Client: What is the target?

Consultant: A gammaproteobacterial sulfur relay protein of the TusE/DsrC/DsvC family, or possibly one domain of it.

Target sequence: MTTTLTLEQRKNLVDWMADRSVDTNIDSQERTYRKQVLDDLGETHLREMAVKEGIVLTNEHLGVIECLRDYFLEFGDAEKGRDLEDMLNEVFAGHGGRKYLWHLFPSGPVTQGMRIAGLPVPPHTGDKGFGTVR

Client: And where is the site for this nanobody?

Starting sequence: EVQLVESGGGVVQPGGSLRLSCAASGSSLFILEMAWYRQAPGKQRELVALISFNGRTASADSVKGRFTISRVNAKDTVYLQMNSLRPEDTALYYCYMRAKRLGSVYDYWGQGTLVTVSS

Backbone model:
Amino acid sequence: MTTTLTLEQRKNLVDWMADRSVDTNIDSQERTYRKQVLDDLGETHLREMAVKEGIVLTNEHLGVIECLRDYFLEFGDAEKGRDLEDMLNEVFAGHGGRKYLWHLFPSGPVTQGMRIAGLPVPPHTGDKGFGTVR
Amino acid sequence: EVQLVESGGGVVQPGGSLRLSCAASGSSLFILEMAWYRQAPGKQRELVALISFNGRTASADSVKGRFTISRVNAKDTVYLQMNSLRPEDTALYYCYMRAKRLGSVYDYWGQGTLVTVSS
């Protein structure tokens, strides 16, 4: 199973996740369940949701979606949009981070990316700008 | 107590193939990633191929299409299938693992296995 990420992006992702998985011990059954959840969505879902979001999917978009789905496989549902935003900014830092991500997903990389990935958008997603959470 | 044991290195002619293997041993390991790095004489160590915890793989552009990393989950063993070998692939190949053990994350390195590609 190959990745849509570059070698350095894949390395960044697994390092980011490893640093945060110290307190998580998922068993093989839970990982298999999460994989089945994603497999049941299928590729048709990705295409349909991208149309609804007004996005023409490229390999670059698929790389972001891969990161979001890999987060779900390791951690389950994200508690905060900031956690996903921080992951994506770190993985794609070499391509410009936040600027690059918002170019790919004009309405928010976490918001649009999670919808296309078939996963729930977490509360307090910071796609609306700077400052404190309301 | 945790060991990475590499094997499969050797001398091969250009265009040949080799299969490297790396077996992880140790109790209470949760493997987060395994990878192969290589270091040619006079050069910095470089990442060649990576396999992450969910089975996704990536490889360096210089070896893409020629080298394939794979894992056998039941054995905590990773392989590097090296095809269409070139003299510039000559290097000491190191197995790397990042794993969670006893509540902490550690990096482990093998001793290296030498690959020589010569006519």

Consultant: It covers the target's N-terminus, a helical stretch from Leu7 to Ser21, the following loop, and helical patches around Arg31 and from Glu66 to Glu74. Numbering is sequential along each chain, with no antibody scheme. All structures and binding effects here are computed, not measured. Each design is compared with the template, the best one so far.

Client: The binder's Leu50, in CDR2, packs against target Arg10 and Lys11. Tighter or looser predicted binding after Leu50Ser?

Consultant: Far looser, and no reliable pose emerges. Serine is probably too small and polar to cover the hydrocarbon stems of those target side chains.

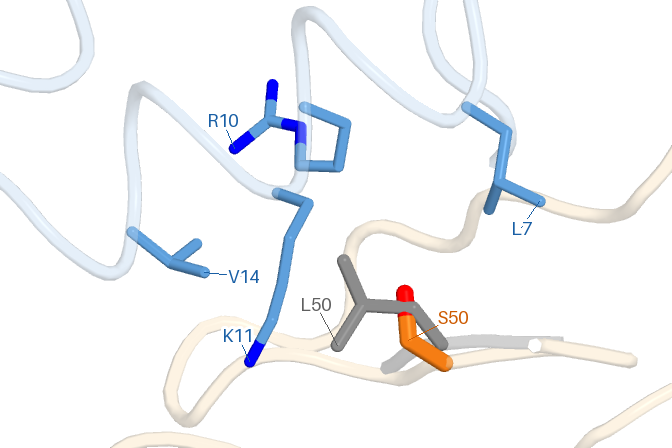
Leu50Ser laid onto the template's pose near Leu7, Arg10, Lys11 and Val14, with the old side chain gray, the new one orange and target residues blue. Each close-up shows one of several predicted models, with close polar atoms joined by dashes; some don't hold up in repeat predictions, and the text doesn't count them.

Client: In CDR2, Phe53 rests on target Arg31, and Thr57 makes backbone hydrogen bonds with target Met1 and Thr3. Is Phe53Trp with Thr57Ser predicted to bind less well than the template?

Consultant: No, better, so this becomes the template. Trp53 lies against target Met17 and Glu74, Ser57 keeps the backbone bonds, and binder Arg98 gains contact with target Ala18. The larger ring may fill the space better, but neither swap is tested alone.

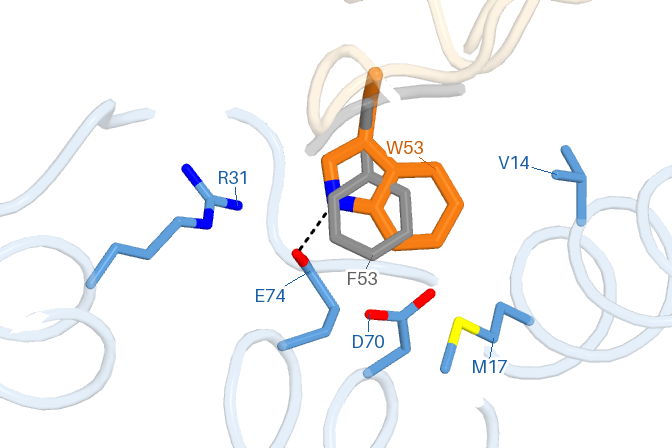
Phe53Trp with target Met17, Arg31 and Glu74.

Client: CDR1's Glu33 forms a salt bridge with target Lys11 and touches Val14, but sits near the like-charged Asp15. Does Glu33Tyr weaken or strengthen the modelled association?

Consultant: It strengthens it, and Tyr33 is carried forward. The tyrosine packs on target Val14 and Asp15 and hydrogen-bonds to Asp15, while binder Trp53 picks up target Leu73. Replacing repulsion with a hydrogen bond apparently outweighs losing the salt bridge.

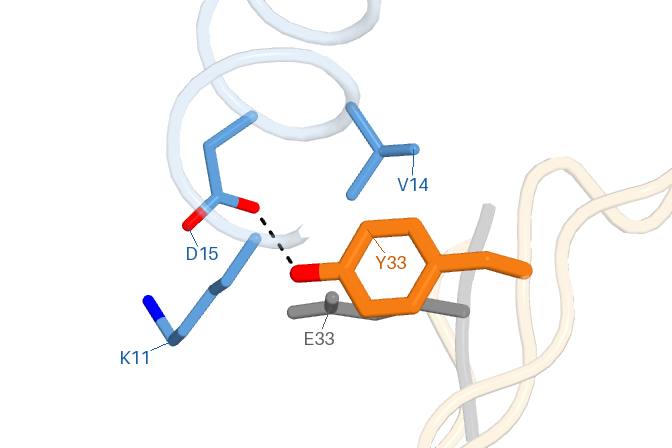
Glu33Tyr with target Lys11, Val14 and Asp15.

Client: In CDR3, Arg98 pairs with target Asp15 and Asp19 and touches Ala18. Lys100 hydrogen-bonds to target Ser21, near the like-charged Arg31. Do Arg98Lys and Lys100Arg strengthen or weaken the predicted complex?

Consultant: Neither, so the template stands. Lys98 still touches Ala18 but loses its salt bridges, while Arg100 keeps the Ser21 bond and forms a bridge with target Glu74. Loss and gain may cancel.

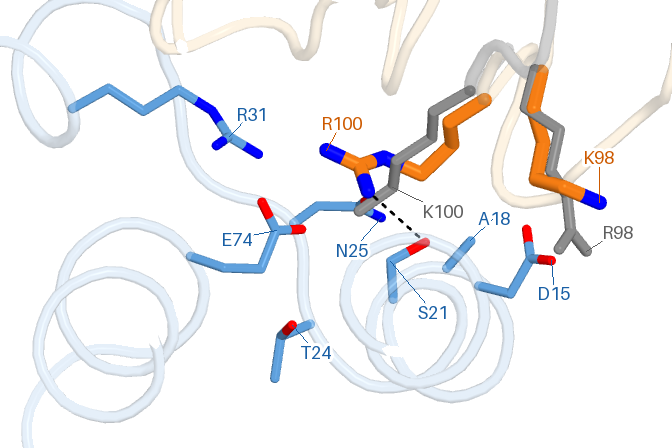
Arg98Lys and Lys100Arg with target Asp15, Ala18, Ser21, Arg31 and Glu74.

Client: CDR1's Phe30 leans on target Arg31, and Tyr33 holds target Val14 and Asp15. How do Phe30Gln and Tyr33Leu affect expected affinity?

Consultant: It falls sharply. Gln30 only grazes target Ile26 and Arg31, and Leu33 keeps Val14 but cannot hydrogen-bond to Asp15. Binder Trp53 also leaves Arg31. Losing either aromatic ring could be responsible.

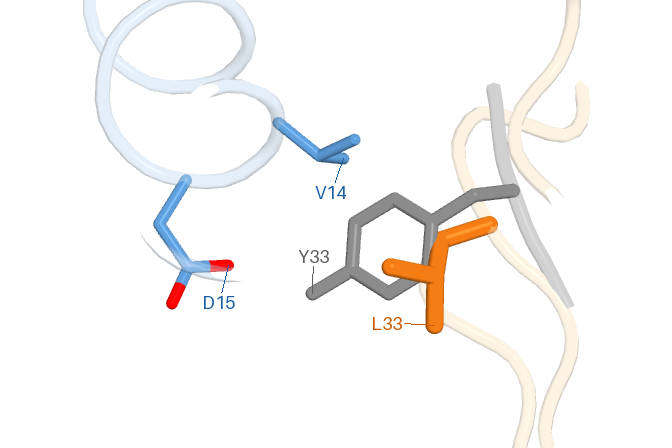
Tyr33Leu with target Val14 and Asp15.

Client: CDR2's Ser59 just brushes target Leu7. Tighter or looser after Ser59Asn?

Consultant: Neither, really, in the prediction, so serine stays. Asn59 is just as peripheral, which probably explains the tolerance. Binder Lys100 loses its hydrogen bond to target Ser21 at no evident cost.

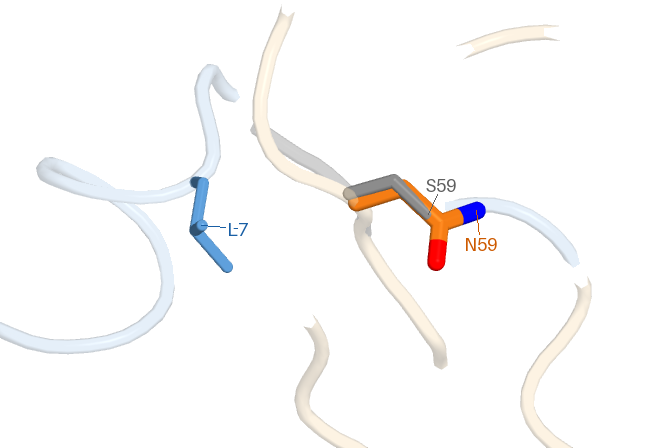
Ser59Asn with target Leu7.

Client: Tyr33 sits on target Val14 and Asp15, and Ser57 pairs with the target's N-terminal backbone. Is Tyr33Trp with Ser57Ala expected to bind less well than the template?

Consultant: Yes, much less well. Yet Trp33 still touches Val14 and hydrogen-bonds to Asp15, and Ala57 keeps the backbone bonds. Packing on Asp15 goes, and binder Trp53 shifts from target Leu73 to Glu74, but these contacts hardly explain so large a drop.

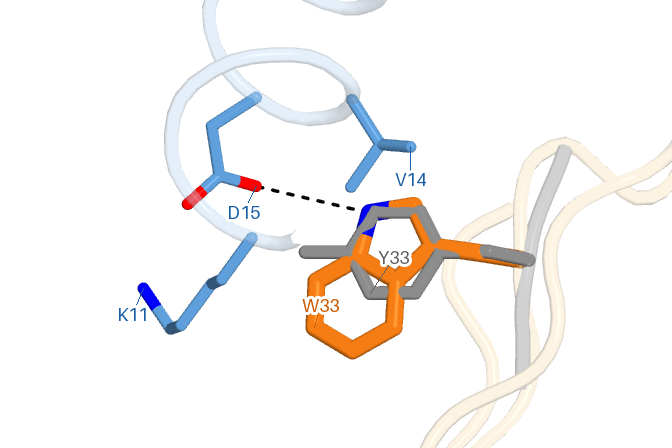
Tyr33Trp with target Lys11, Val14 and Asp15.

Client: Does Tyr33Thr alone, replacing that ring on target Val14 and Asp15, weaken or strengthen the predicted association?

Consultant: It weakens it. Thr33 scarcely reaches Val14 and loses Asp15. A hydroxyl on a short side chain seems unable to stand in for one at the end of a ring.

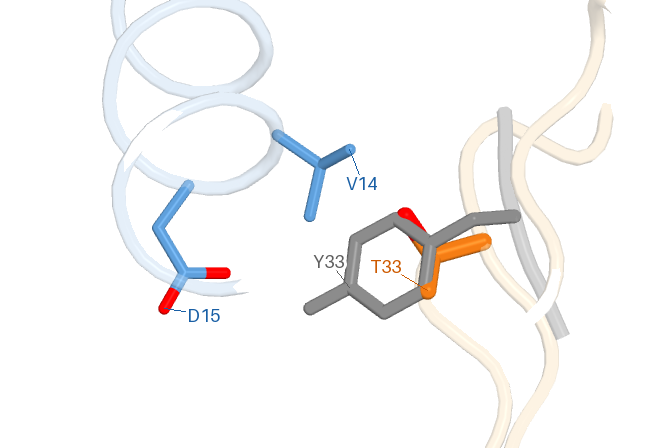
Tyr33Thr with target Val14 and Asp15.

Client: In CDR2, Asn54 hydrogen-bonds to target Asp70. Arg56 packs on target Met1, Arg10 and Glu66, with salt bridges to Glu66 and Asp70 but a like charge in Arg10. Do Asn54His and Arg56Leu strengthen or weaken the modelled complex?

Consultant: They strengthen it, and both join the template. His54 keeps the Asp70 bond and adds packing on target Leu73. Leu56 preserves arginine's packing without its charge, and binder Ile31 gains a backbone hydrogen bond to target Arg31. Extra packing and less repulsion may repay the lost bridges, though the swaps' shares are unknown.

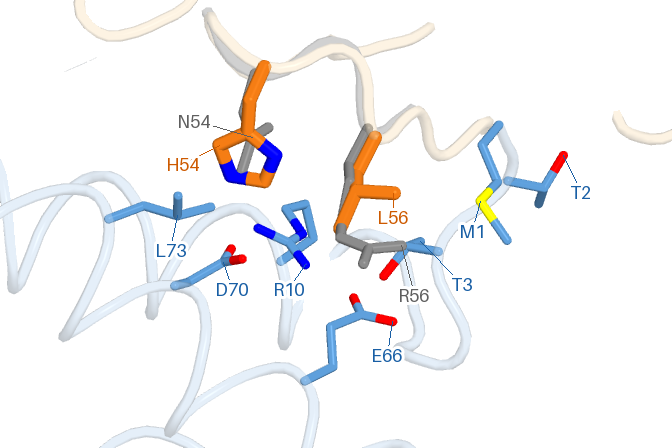
Asn54His and Arg56Leu with target Met1, Arg10, Glu66, Asp70 and Leu73.

Client: Leu56 nestles against target Met1, Arg10 and Glu66, while Arg98 pairs with target Asp15 and Asp19. What do Leu56Gly and Arg98Phe do to computed affinity?

Consultant: It decreases. Gly56 makes only glancing contact, and Phe98 keeps target Ala18 but has no charge for the aspartates. Binder Tyr33 also loses Asp15, and Ile31 its backbone bond. Either swap could contribute.

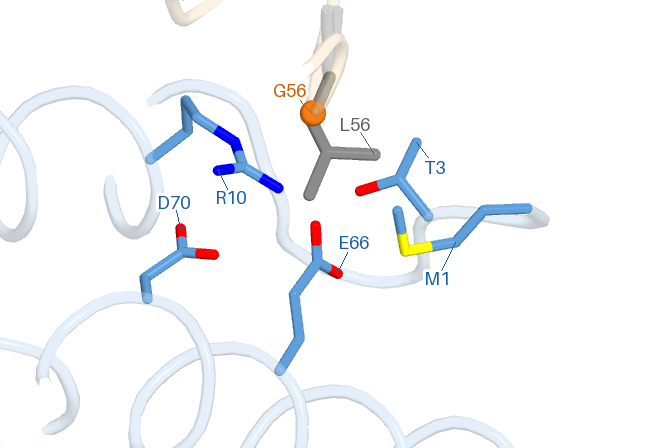
Leu56Gly with target Met1, Arg10 and Glu66.

Client: CDR3's Val105 packs against target Val22. Tighter or looser predicted binding after Val105Arg?

Consultant: Much looser. Arg105 forms a salt bridge with target Asp19 but leaves Val22, and binder Lys100 loses a hydrogen bond to target Thr24. The new charge pair seems poor compensation for a nonpolar contact and that bond.

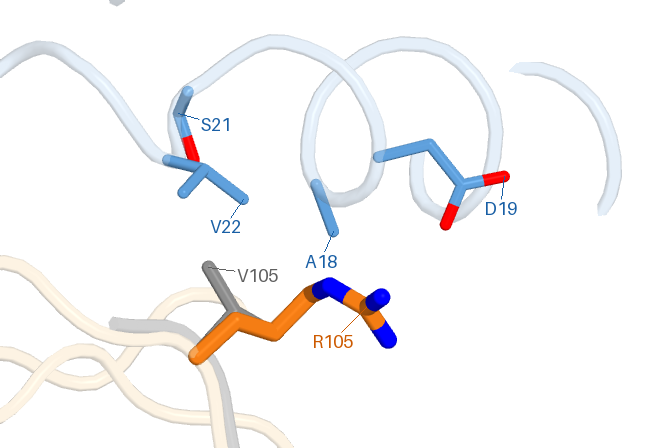
Val105Arg with target Asp19 and Val22.

Client: His54 engages target Asp70 and Leu73, and Ser59 skims target Leu7. Is His54Thr with Ser59Trp predicted to bind less well than the template?

Consultant: Yes, far less well. Thr54 keeps Leu73 but loses the Asp70 bond, Trp59 meets target Thr2, and binder Leu50 loses contact with target Val14. The missing bond or the added bulk might be the cause.

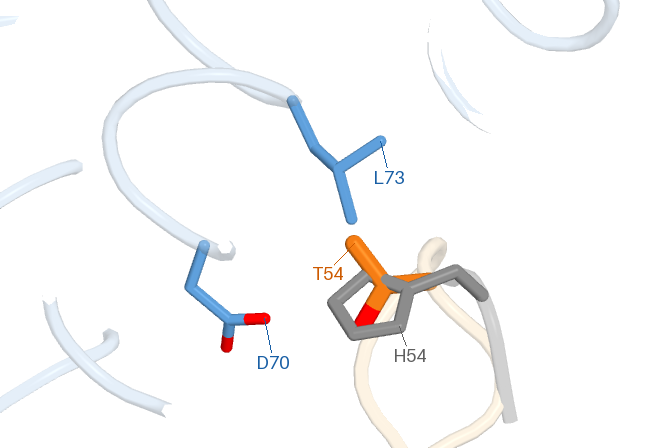
His54Thr with target Asp70 and Leu73.

Client: CDR1's Leu32 rests on target Ala18, and Tyr33 on target Val14 and Asp15. Do Leu32Tyr and Tyr33Glu weaken or strengthen the computed association?

Consultant: They weaken it greatly. Tyr32 trades Ala18 for hydrogen bonds with target Ser21 and Glu74. Glu33 regains target Lys11 but loses Asp15, and binder Ile31's backbone bond goes. The earlier comparison of glutamate and tyrosine suggests position 33 accounts for part of the loss.

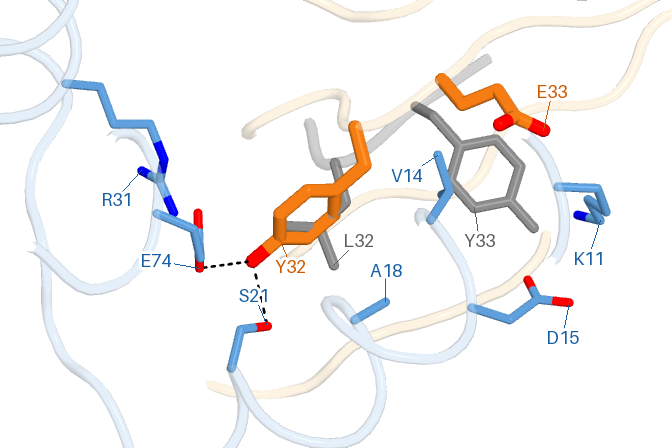
Leu32Tyr and Tyr33Glu with target Lys11, Asp15, Ala18, Ser21 and Glu74.

Client: Leu50 covers target Arg10, Lys11 and Val14, and Lys100 hydrogen-bonds to target Ser21 and Thr24. Do Leu50Tyr and Lys100Arg strengthen or weaken the predicted complex?

Consultant: They weaken it severely, leaving no dependable pose. Arg100 is tolerated in an earlier pairing, so suspicion falls on Tyr50, perhaps too bulky against the helix, though that swap isn't isolated.

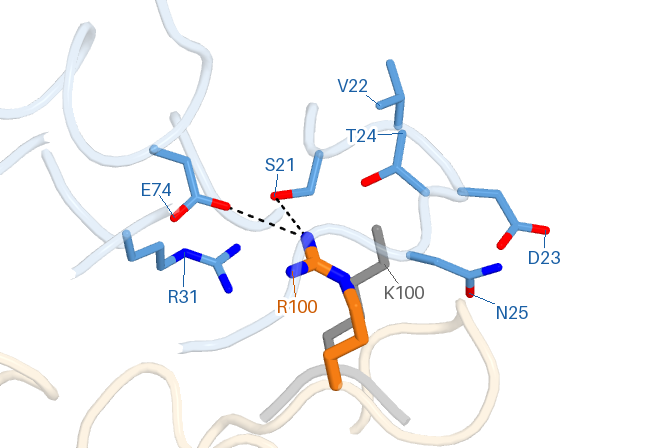
Lys100Arg with target Ser21, Thr24, Arg31 and Glu74.

Client: Ile31's backbone bonds to target Arg31, and Tyr33 contacts target Val14 and Asp15. How do Ile31Phe and Tyr33Arg affect expected affinity?

Consultant: It drops steeply, and the placement is too uncertain to read contacts. Arg33 might be repelled by target Lys11, or Phe31 might disturb CDR1.

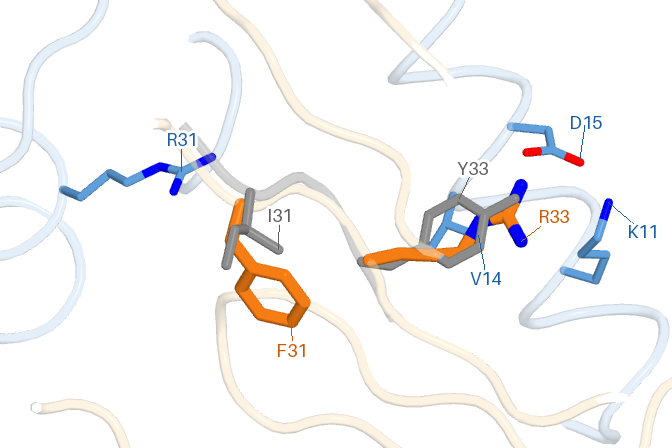
Ile31Phe and Tyr33Arg laid onto the template's pose, with target Lys11, Val14, Asp15 and Arg31.

Client: Which design comes out best overall?

Consultant: The one carrying Glu33Tyr, Phe53Trp, Asn54His, Arg56Leu and Thr57Ser. It is predicted to bind far better than the start, with a confidently modelled interface.

Final sequence: EVQLVESGGGVVQPGGSLRLSCAASGSSLFILYMAWYRQAPGKQRELVALISWHGLSASADSVKGRFTISRVNAKDTVYLQMNSLRPEDTALYYCYMRAKRLGSVYDYWGQGTLVTVSS

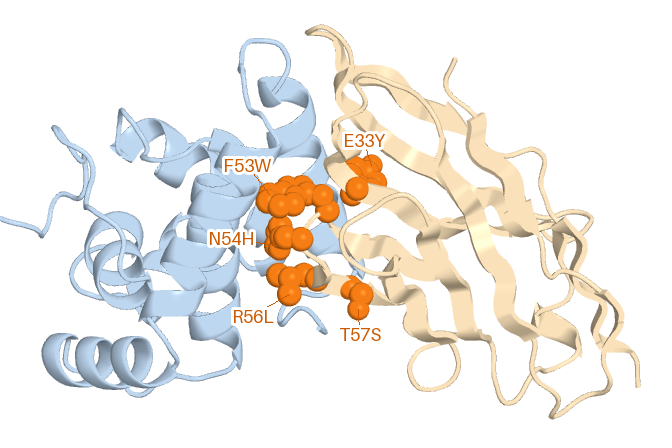
The whole final complex, with the target pale blue, the binder pale orange and side chains that differ from the start as orange spheres.

Client: So what does this target want from a binder?

Consultant: Along its first helix, the predictions favor a medium-sized nonpolar residue, Leu50, over target Arg10, Lys11 and Val14, and Tyr33 both packing on and hydrogen-bonding to target Asp15. Binder Leu32, Leu47 and Ala58 add packing, and Arg98 pairs with target Asp15 and Asp19.

In CDR2 they favor, as a set, a large aromatic at 53, histidine at 54 reaching target Asp70 and Leu73, leucine at 56, and backbone pairing from 55 and 57 to the target's N-terminus. At the target's loop, they favor nonpolar Val105 against Val22, with binder Lys100 supplying hydrogen bonds.

The clearest things to avoid are serine at 50, threonine or glutamate at 33, and arginine at 105. Bulk at 50 or 59 is suspect, on evidence from paired swaps only. Salt bridges alone are a poor guide here, since predicted binding can improve as they go and worsen as they form.